# Nanobody recognition of a DUF2171 domain from Deinococcus

The target is a DUF2171 domain-containing protein from Deinococcus, and the sequence used here may represent a single domain of it.

Target sequence: MSNQEMRAMEQTLGTELRAKIVEHLPIKDLDGEHVGTVDRLEGDQIRLTKTEAMEGKDHSLKLSDVRSVDDLGVYLSKRQSELHF

The site combines strand residues (H24, L25, P26, K28, T37, D39, R40 and E42) with loop residues (V22, E23, D31 to H34, T49 to E52, G56, D71 and L72). It is largely polar and carries charges of both signs. The binder is a nanobody (VHH) of 119 residues.

Starting sequence: QVKLQESGGGLVQPGESLTLSCAVSVRVSSLIFVGWYRQAPGKQREMVASIQSTGLIIYLDSVKGRFTVSRDNTKNTVKLQMNSLKPEDTAIYYCNALSRSGRDHYDYWGQGTQVTVSS

Folding the sequences together gives this model.
């Protein structure tokens, strides 16, 4: 498989992944713990919904930390303790 | 500010039914998402059933055909009808809702109601 074929495959998978990241999906860390809920995708950042006790900080996750997405959730490749909010 | 309160949990035998209800402090029609999650001891919290403002309904595969989610905009409630209950349905069930304010969505959770299906 050529390097060009590898890059095209990776871009296609990235496009399909982005299309599945929709509002309201729960986000699970590597251990399956609930991290938050998708608000929207902005560039390479996934913005999370806010809670009542927000202290002026926006929470977001890198798209590169997403391992997979289905109709039931967004599954991260890292544990919540490895995420910096 | 949205407040959610679950009710209707309890102890039942396998094969029996329960109806969970979630009282919502705002008009249910103003929410972008309402849904039910559950969490059994030692297990991950998982989405069980959901309704978007568009009416799209999604179920966890293991409850399809047994559970039905609905909303009553007049009574400002969301319901989960659980039929043919199994021991593996034992969990705390949580009501969840999203509202929009400006560009952002705000997330709200109830306190939960216990459902126990005897083994």
């Amino acid at each position: 498989m050529s390097n060009q074929e590898m890059r095209a495959m990776e871009q296609t998978l990235g496009t399909e992944l982005r299309a599945k990241i929709v509002e309201h999906l729960p986000i699970k860390d590597l251990d399956g713990e609930h991290v938050g809920t998708v608000d929207r995708l902005e560039g390479d950042q996934i913005r999370l919904t806010k809670t009542e006790a927000m202290e002026g900080k926006d929470h977001s996750l890198k798209l590169s930390d997403v391992r997979s997405v289905d109709d039931l959730g967004v599954y991260l490749s890292k544990r919540q303790s490895e995420l910096h909010f | 500010q949205v407040k959610l309160q679950e009710s209707g949990g309890g102890l039942v035998q396998p094969g029996e039914s329960l109806t969970l209800s979630c009282a919502v402090s705002v008009r249910v029609s103003s929410l972008i998402f309402v849904g039910w999650y559950r969490q059994a001891p030692g297990k991950q919290r998982e989405m069980v059933a959901s309704i978007q403002s568009t009416g799209l309904i999604i179920y966890l595969d293991s409850v399809k055909g047994r559970f039905t989610v609905s909303r009553d905009n007049t009574k400002n409630t969301v319901k989960l009808q659980m039929n043919s209950l199994k021991p593996e349905d034992t969990a705390i069930y949580y009501c969840n809702a999203l509202s929009r304010s400006g560009r952002d969505h705000y997330d709200y959770w109830g306190q939960g109601t216990q459902v126990t299906v005897s083994s």

Residues are numbered sequentially along each chain, without an antibody numbering scheme. All structures and effects on binding described here are computational predictions, and none has been measured. Each design makes one replacement in the reference, meaning the best binder so far, and is compared with it. The first reference is the starting sequence, which cannot be placed on the target with confidence.

## The binder's CDR loops

The replacement Y59D, in CDR2, ranks worse than the starting reference. An aromatic ring gives way to a short, negatively charged side chain. Neither version has a dependable position on the target, so no particular contact accounts for the decline.

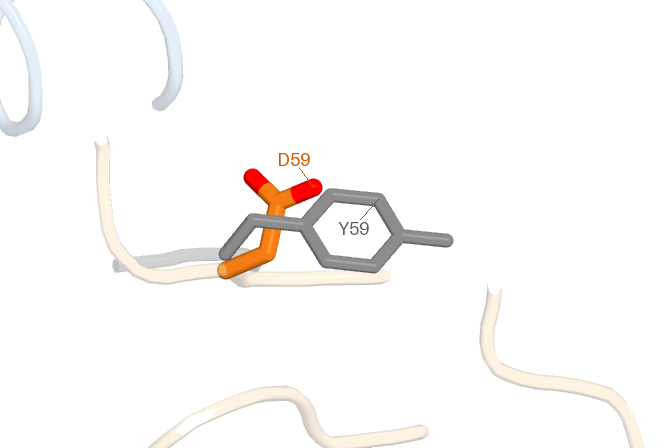
Y59D, with the old binder laid onto the new pose, the old side chain in gray and the new in orange; target residues, blue in these close-ups, are too distant to appear. Only one of the repeated predictions is pictured each time, with dashes for its possible hydrogen bonds; the text goes by what most predictions agree on, which may be fewer bonds.

With I32L in CDR1, predicted affinity falls. Leucine matches isoleucine in size and hydrophobicity but branches farther from the backbone. The complex remains poorly defined, and the reason for the difference is unknown.

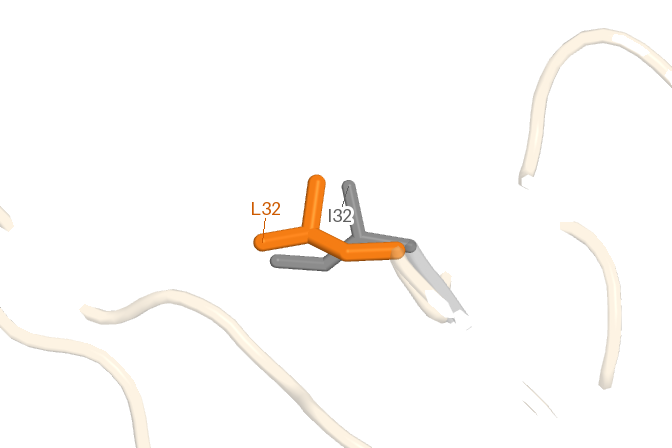
I32L, with the old binder superimposed on the new pose and no target residue near enough to draw.

In CDR3, D104K scores below the reference. The replacement reverses a charge and lengthens the side chain, but the binder's placement is too uncertain to show what the lysine encounters.

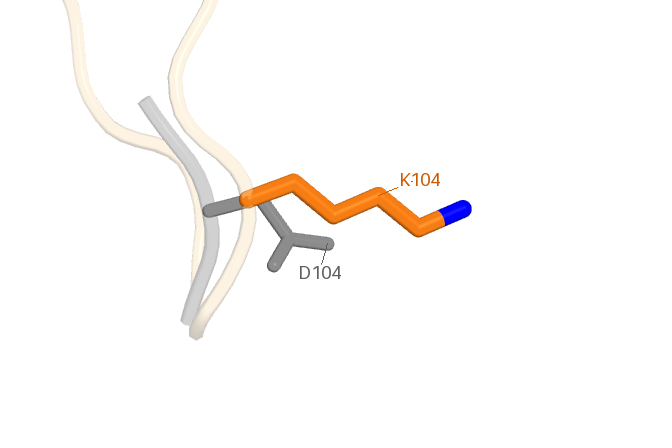
D104K after overlaying the old binder on the new pose, with no target residue in range.

Predicted binding is weaker for Y106H, two residues farther along CDR3. Histidine keeps an aromatic ring, although a smaller and more polar one, and the binder still finds no reliable orientation.

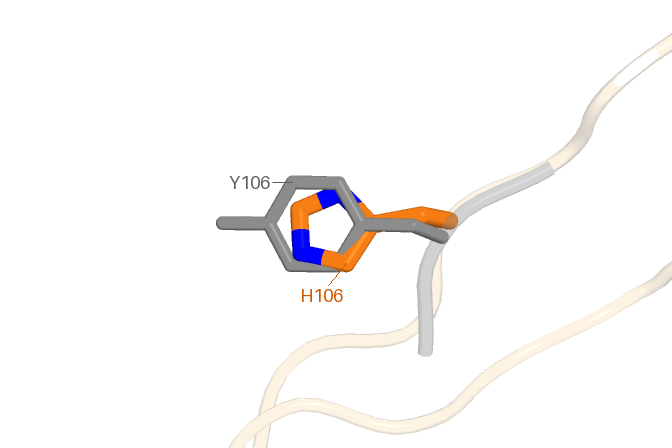
Y106H, with the old binder aligned to the new pose and the target too distant to draw.

The CDR3 replacement R100I also ranks worse. It exchanges a flexible, positively charged side chain for a branched hydrocarbon. With both complexes uncertain, the loss cannot be assigned to an interaction of the arginine.

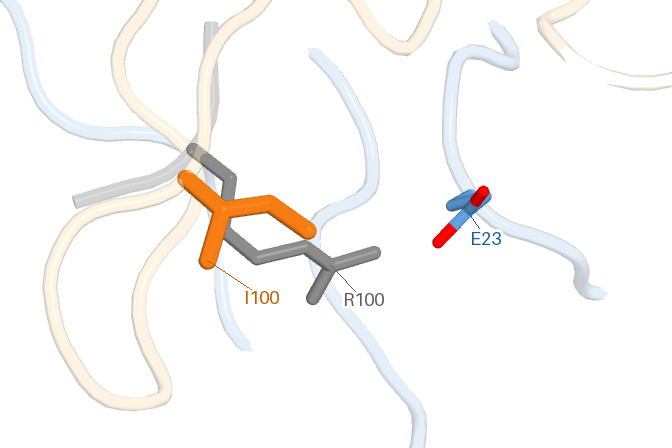
R100I, shown with target E23.

For I58L in CDR2, predicted affinity falls. Only the branching of a hydrophobic side chain changes, and there are no trustworthy contacts from which to explain the effect.

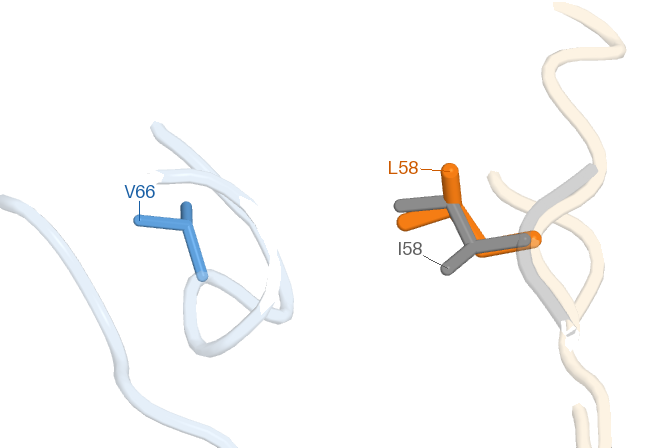
I58L and target V66, with the old binder laid onto the new pose.

D104Y scores below the reference. Here the CDR3 aspartate becomes a large, neutral aromatic residue, and the added surface does not help the binder settle into a defined position.

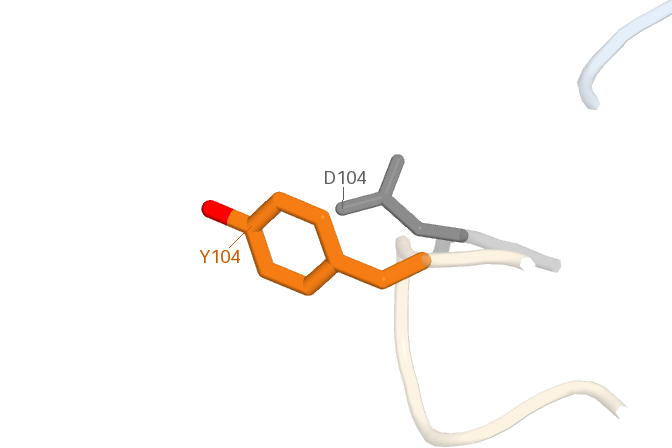
D104Y, with the old binder overlaid on the new pose and no target residue close enough to show.

The design carrying Y106N has weaker predicted binding. Asparagine can form hydrogen bonds but lacks the broad face of tyrosine. Both smaller residues tried at this CDR3 position thus fare worse, which hints at a role for size, although the unresolved complexes cannot confirm it.

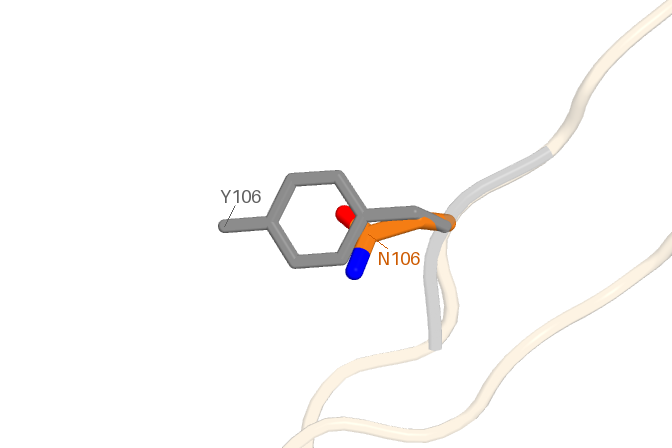
Y106N, with the old binder superimposed on the new pose and the target out of range.

D104H ranks worse, again without a reliable placement. Lysine, tyrosine and histidine differ considerably, but all are larger than aspartate and lack its negative charge. Either property could matter at this point in CDR3.

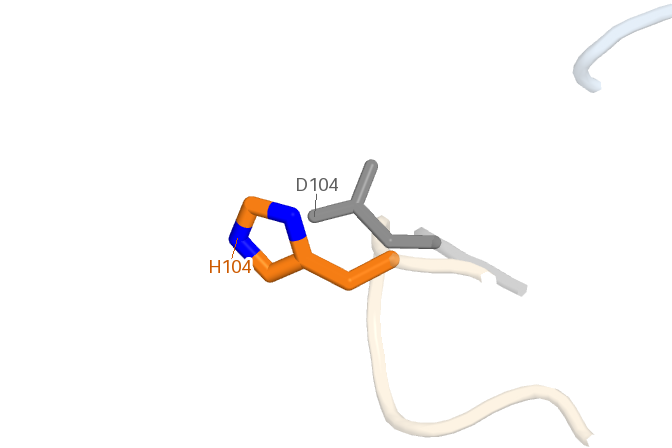
D104H after aligning the old binder to the new pose, with no target residue near enough to appear.

With D107R, predicted affinity falls. This CDR3 replacement puts a long, basic side chain in place of a short, acidic one, and the binding geometry stays uncertain. The starting sequence remains the reference.

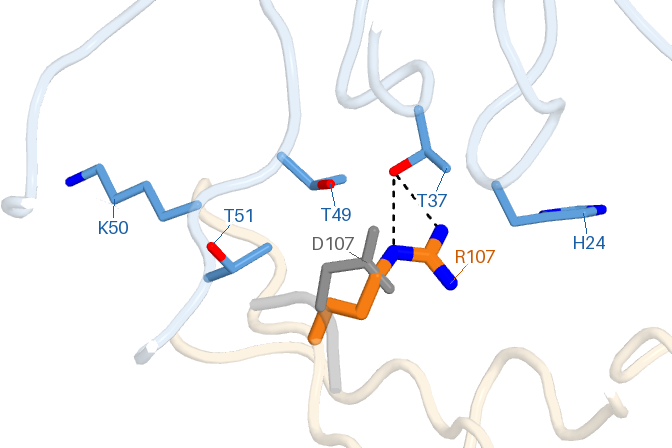
D107R, shown with target H24, T37, T49, K50 and T51.

The CDR1 replacement I32T scores above the reference and is carried forward. The binder now takes up a position in which contacts can be identified, yet T32 itself has no persistent contact with the target. Threonine keeps the branching near the backbone that leucine loses, and it adds a hydroxyl group. An indirect effect on the shape of CDR1 is therefore plausible, but the contacts do not explain the gain.

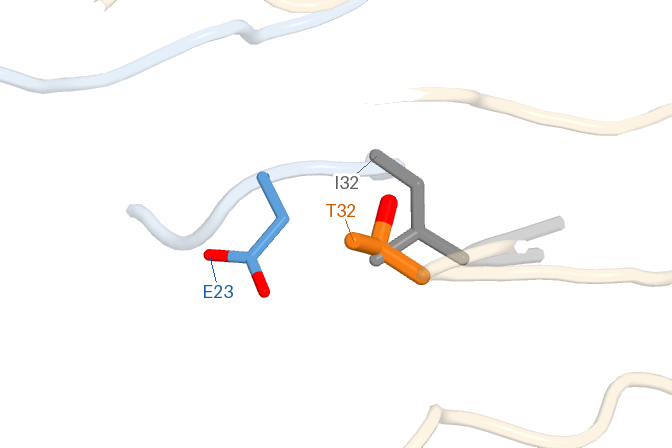
I32T, shown with target E23.

## The target surface at T37, T49, E23 and H24

Predicted binding is stronger with D107E in CDR3, and this design becomes the reference. The original aspartate hydrogen-bonds to target T37 and T49, rests against T49, and makes a backbone-to-backbone hydrogen bond with target K50. Glutamate preserves these hydrogen bonds while its close packing shifts to T37. Elsewhere, binder H105 gains a hydrogen bond to target E23.

A carboxylate is a good acceptor for threonine hydroxyls, and the extra methylene may let it reach them with a more comfortable loop geometry. Arginine, whose side chain donates hydrogen bonds instead, fares worse at this position, although that comparison is made in the starting sequence.

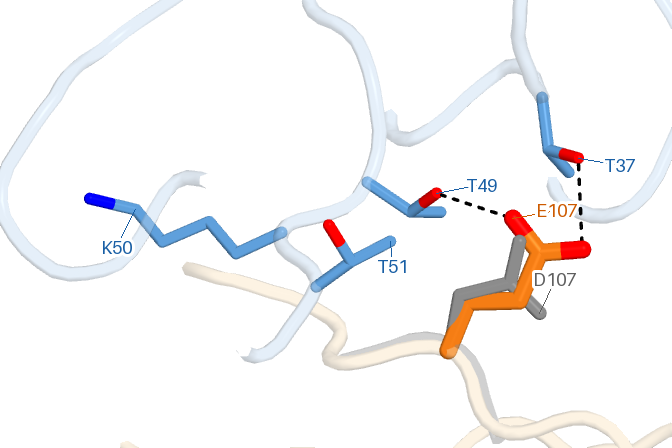
D107E, shown with target T37, T49, K50 and T51.

F33N, in CDR1, ranks better and is retained. Phenylalanine lies against target H24, whereas asparagine touches both H24 and E23 and hydrogen-bonds to E23. The surrounding contacts also reorganize. Binder Q52 loses its hydrogen bond and packing with H24, while binder S50 and N96 gain hydrogen bonds to H24 and binder S53 gains one to E23.

The likely interpretation is that a small amide suits this polar patch better than a bulky ring. It offers a donor to the target glutamate and may leave room for neighbouring side chains to approach the histidine.

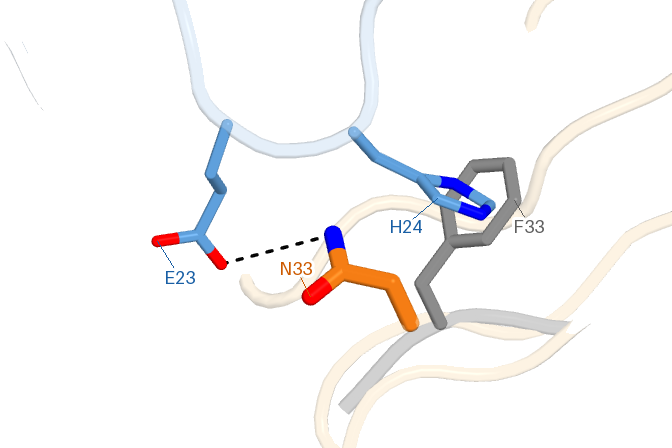
F33N, shown with target E23 and H24.

With L98K in CDR3, predicted affinity falls sharply. Leucine sits against target H24 and T49, while lysine keeps the H24 contact but exchanges T49 for T37. Binder H105 comes into contact with H24, but binder N33 loses both its hydrogen bond and its packing with target E23, and framework Y37 parts from target P26.

Leucine appears to serve as a compact nonpolar filler between polar groups. Lysine gains no salt bridge here, so the cost of partly burying its charge, together with the disturbance nearby, may account for the large loss. The reference keeps L98.

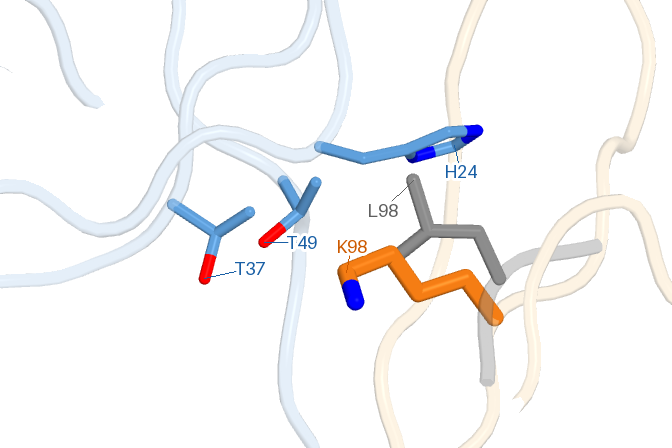
L98K, shown with target H24, T37 and T49.

## The surroundings of target K50 and H24

The CDR3 replacement Y106W gives stronger predicted binding and becomes part of the reference. Tyrosine leans on target K50 alone, while tryptophan extends across K50, T51, E52 and G56. Its larger ring system can cover the aliphatic portions of these polar side chains and approach the backbone exposed at glycine. Broader coverage is a reasonable explanation for the gain, and it agrees with the poorer ranking of the smaller histidine and asparagine in the starting sequence.

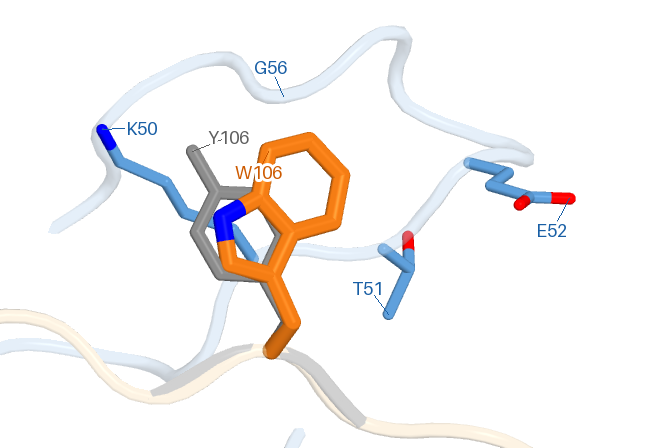
Y106W, shown with target K50, T51, E52 and G56.

N33Y, in CDR1, scores below the reference. Tyrosine touches target H24 but gives up the hydrogen bond and packing that asparagine makes with E23. The hydrogen bonds from binder S50 and N96 to H24, and from binder S53 to E23, disappear, and binder Q52 resumes its contacts with H24. Binder D104 also comes close to the similarly charged target D58.

The arrangement around H24 is essentially the one seen with phenylalanine. This suggests that the bulk of the ring is the obstacle and that adding a hydroxyl does not compensate for it. N33 is kept.

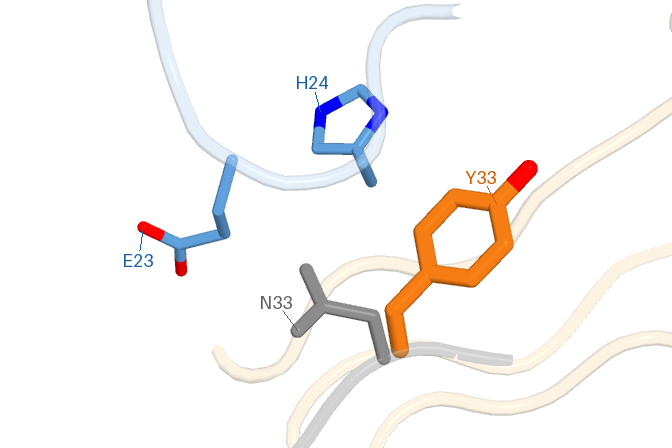
N33Y, shown with target E23 and H24.

For S50N in CDR2, predicted affinity is about unchanged, and the reference stays as it is. Serine hydrogen-bonds to target H24, whereas asparagine simply rests against it. Binder N96 loses its hydrogen bond to H24, and binder N33 its hydrogen bond and packing with target E23. In exchange, binder Q52 meets H24, and binder L98 and H105 meet E23.

The new packing may offset the lost polar interactions. The result also qualifies the interpretation of position 33, since its hydrogen bond to E23 can be lost without an evident penalty when other contacts form.

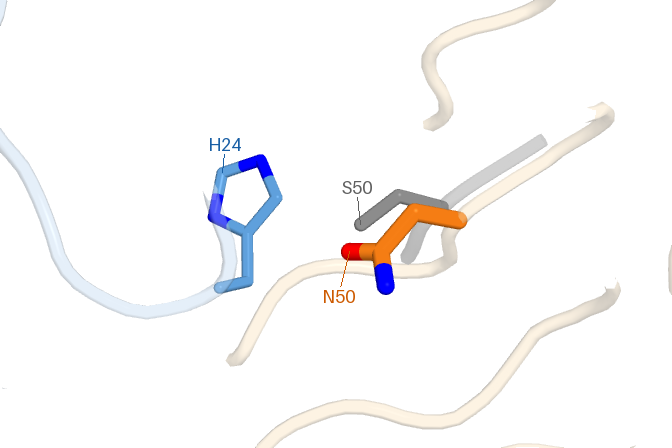
S50N, shown with target H24.

Predicted binding is weaker with D104Q in CDR3. Aspartate forms salt bridges with target R40 and K50 and lies against K50, although it is also near the negatively charged target D39. Glutamine keeps the packing and removes that repulsion, but it sacrifices the salt bridges. Binder Q1 also loses contact with target E52.

Attraction to the basic residues apparently outweighs the unfavourable acidic neighbour. This would also fit the lysine, tyrosine and histidine replacements, none of which preserves the negative charge. The aspartate remains in the reference.

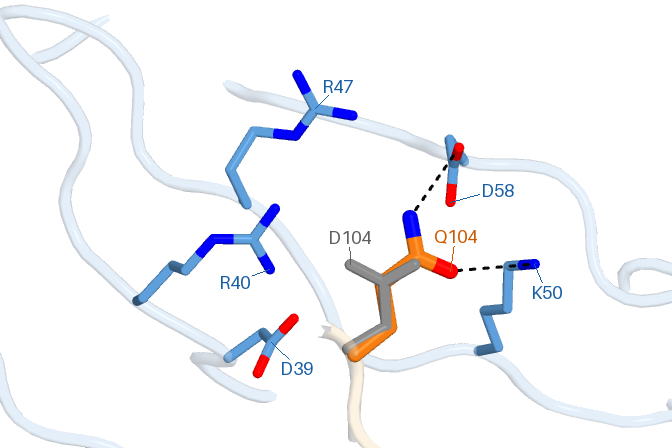
D104Q, shown with target D39, R40, R47, K50 and D58.

W106E, in CDR3, ranks far worse than the reference. Tryptophan covers target K50, T51, E52 and G56, but with glutamate the binder can no longer be positioned reliably at all. Although a carboxylate could in principle pair with K50, it offers much less surface and might be repelled by E52. No contacts are available to test this, but every residue tried here that is smaller than tyrosine lowers the ranking, which points to a need for a broad ring.

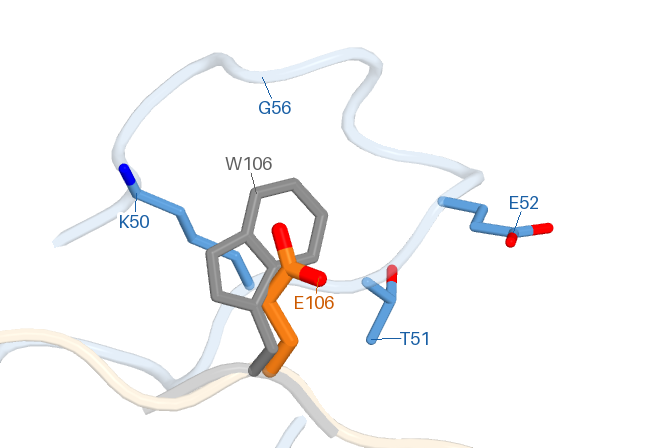
W106E, shown with target K50, T51, E52 and G56.

## The interface as a whole

The best design overall carries I32T, F33N, Y106W and D107E. It ranks far better than the starting nanobody, and its interface is predicted with confidence.

Final sequence: QVKLQESGGGLVQPGESLTLSCAVSVRVSSLTNVGWYRQAPGKQREMVASIQSTGLIIYLDSVKGRFTVSRDNTKNTVKLQMNSLKPEDTAIYYCNALSRSGRDHWEYWGQGTQVTVSS

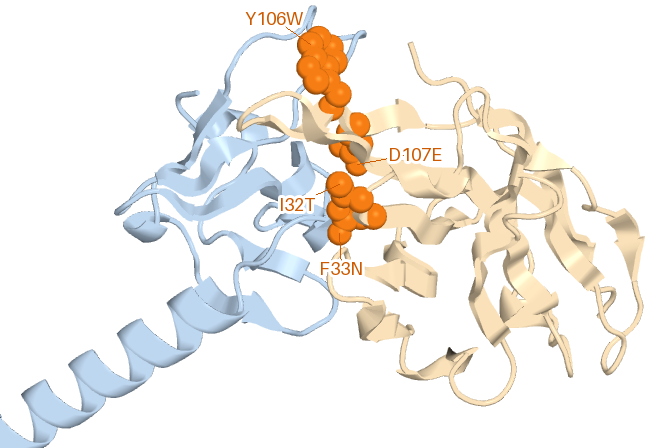
The complete final complex, with the target in pale blue, the binder in pale orange and the side chains that differ from the start as orange spheres.

In the predicted complex, CDR3 carries much of the interface. Binder H105 and E107 form backbone-to-backbone hydrogen bonds with target K50, H105 also bonds to target D39, and binder R103 makes a salt bridge with target E42 despite lying near R40. The framework contributes too: binder Y37 and M47 meet target P26, Q44 hydrogen-bonds to target E33, and R45 contacts target K28 and H34. These framework positions, like R103 and H105, are never varied, so their preferences are unknown.

The predictions favour a large aromatic residue at binder position 106, best supplied by tryptophan, over the target loop around K50. They favour acidic residues on either side of it, with aspartate at 104 facing target R40 and K50, and glutamate at 107 reaching target T37 and T49. Beside target H24, they prefer nonpolar leucine at binder position 98 and a small polar asparagine at 33, while position 50 accepts serine or asparagine. Threonine is favoured at binder position 32, probably for an indirect reason.

The changes to avoid, on the same computed evidence, are above all lysine at 98 and glutamate at 106. The predictions also disfavour smaller side chains at 106 generally, loss of the negative charge at 104, arginine at 107 and a bulky ring at 33.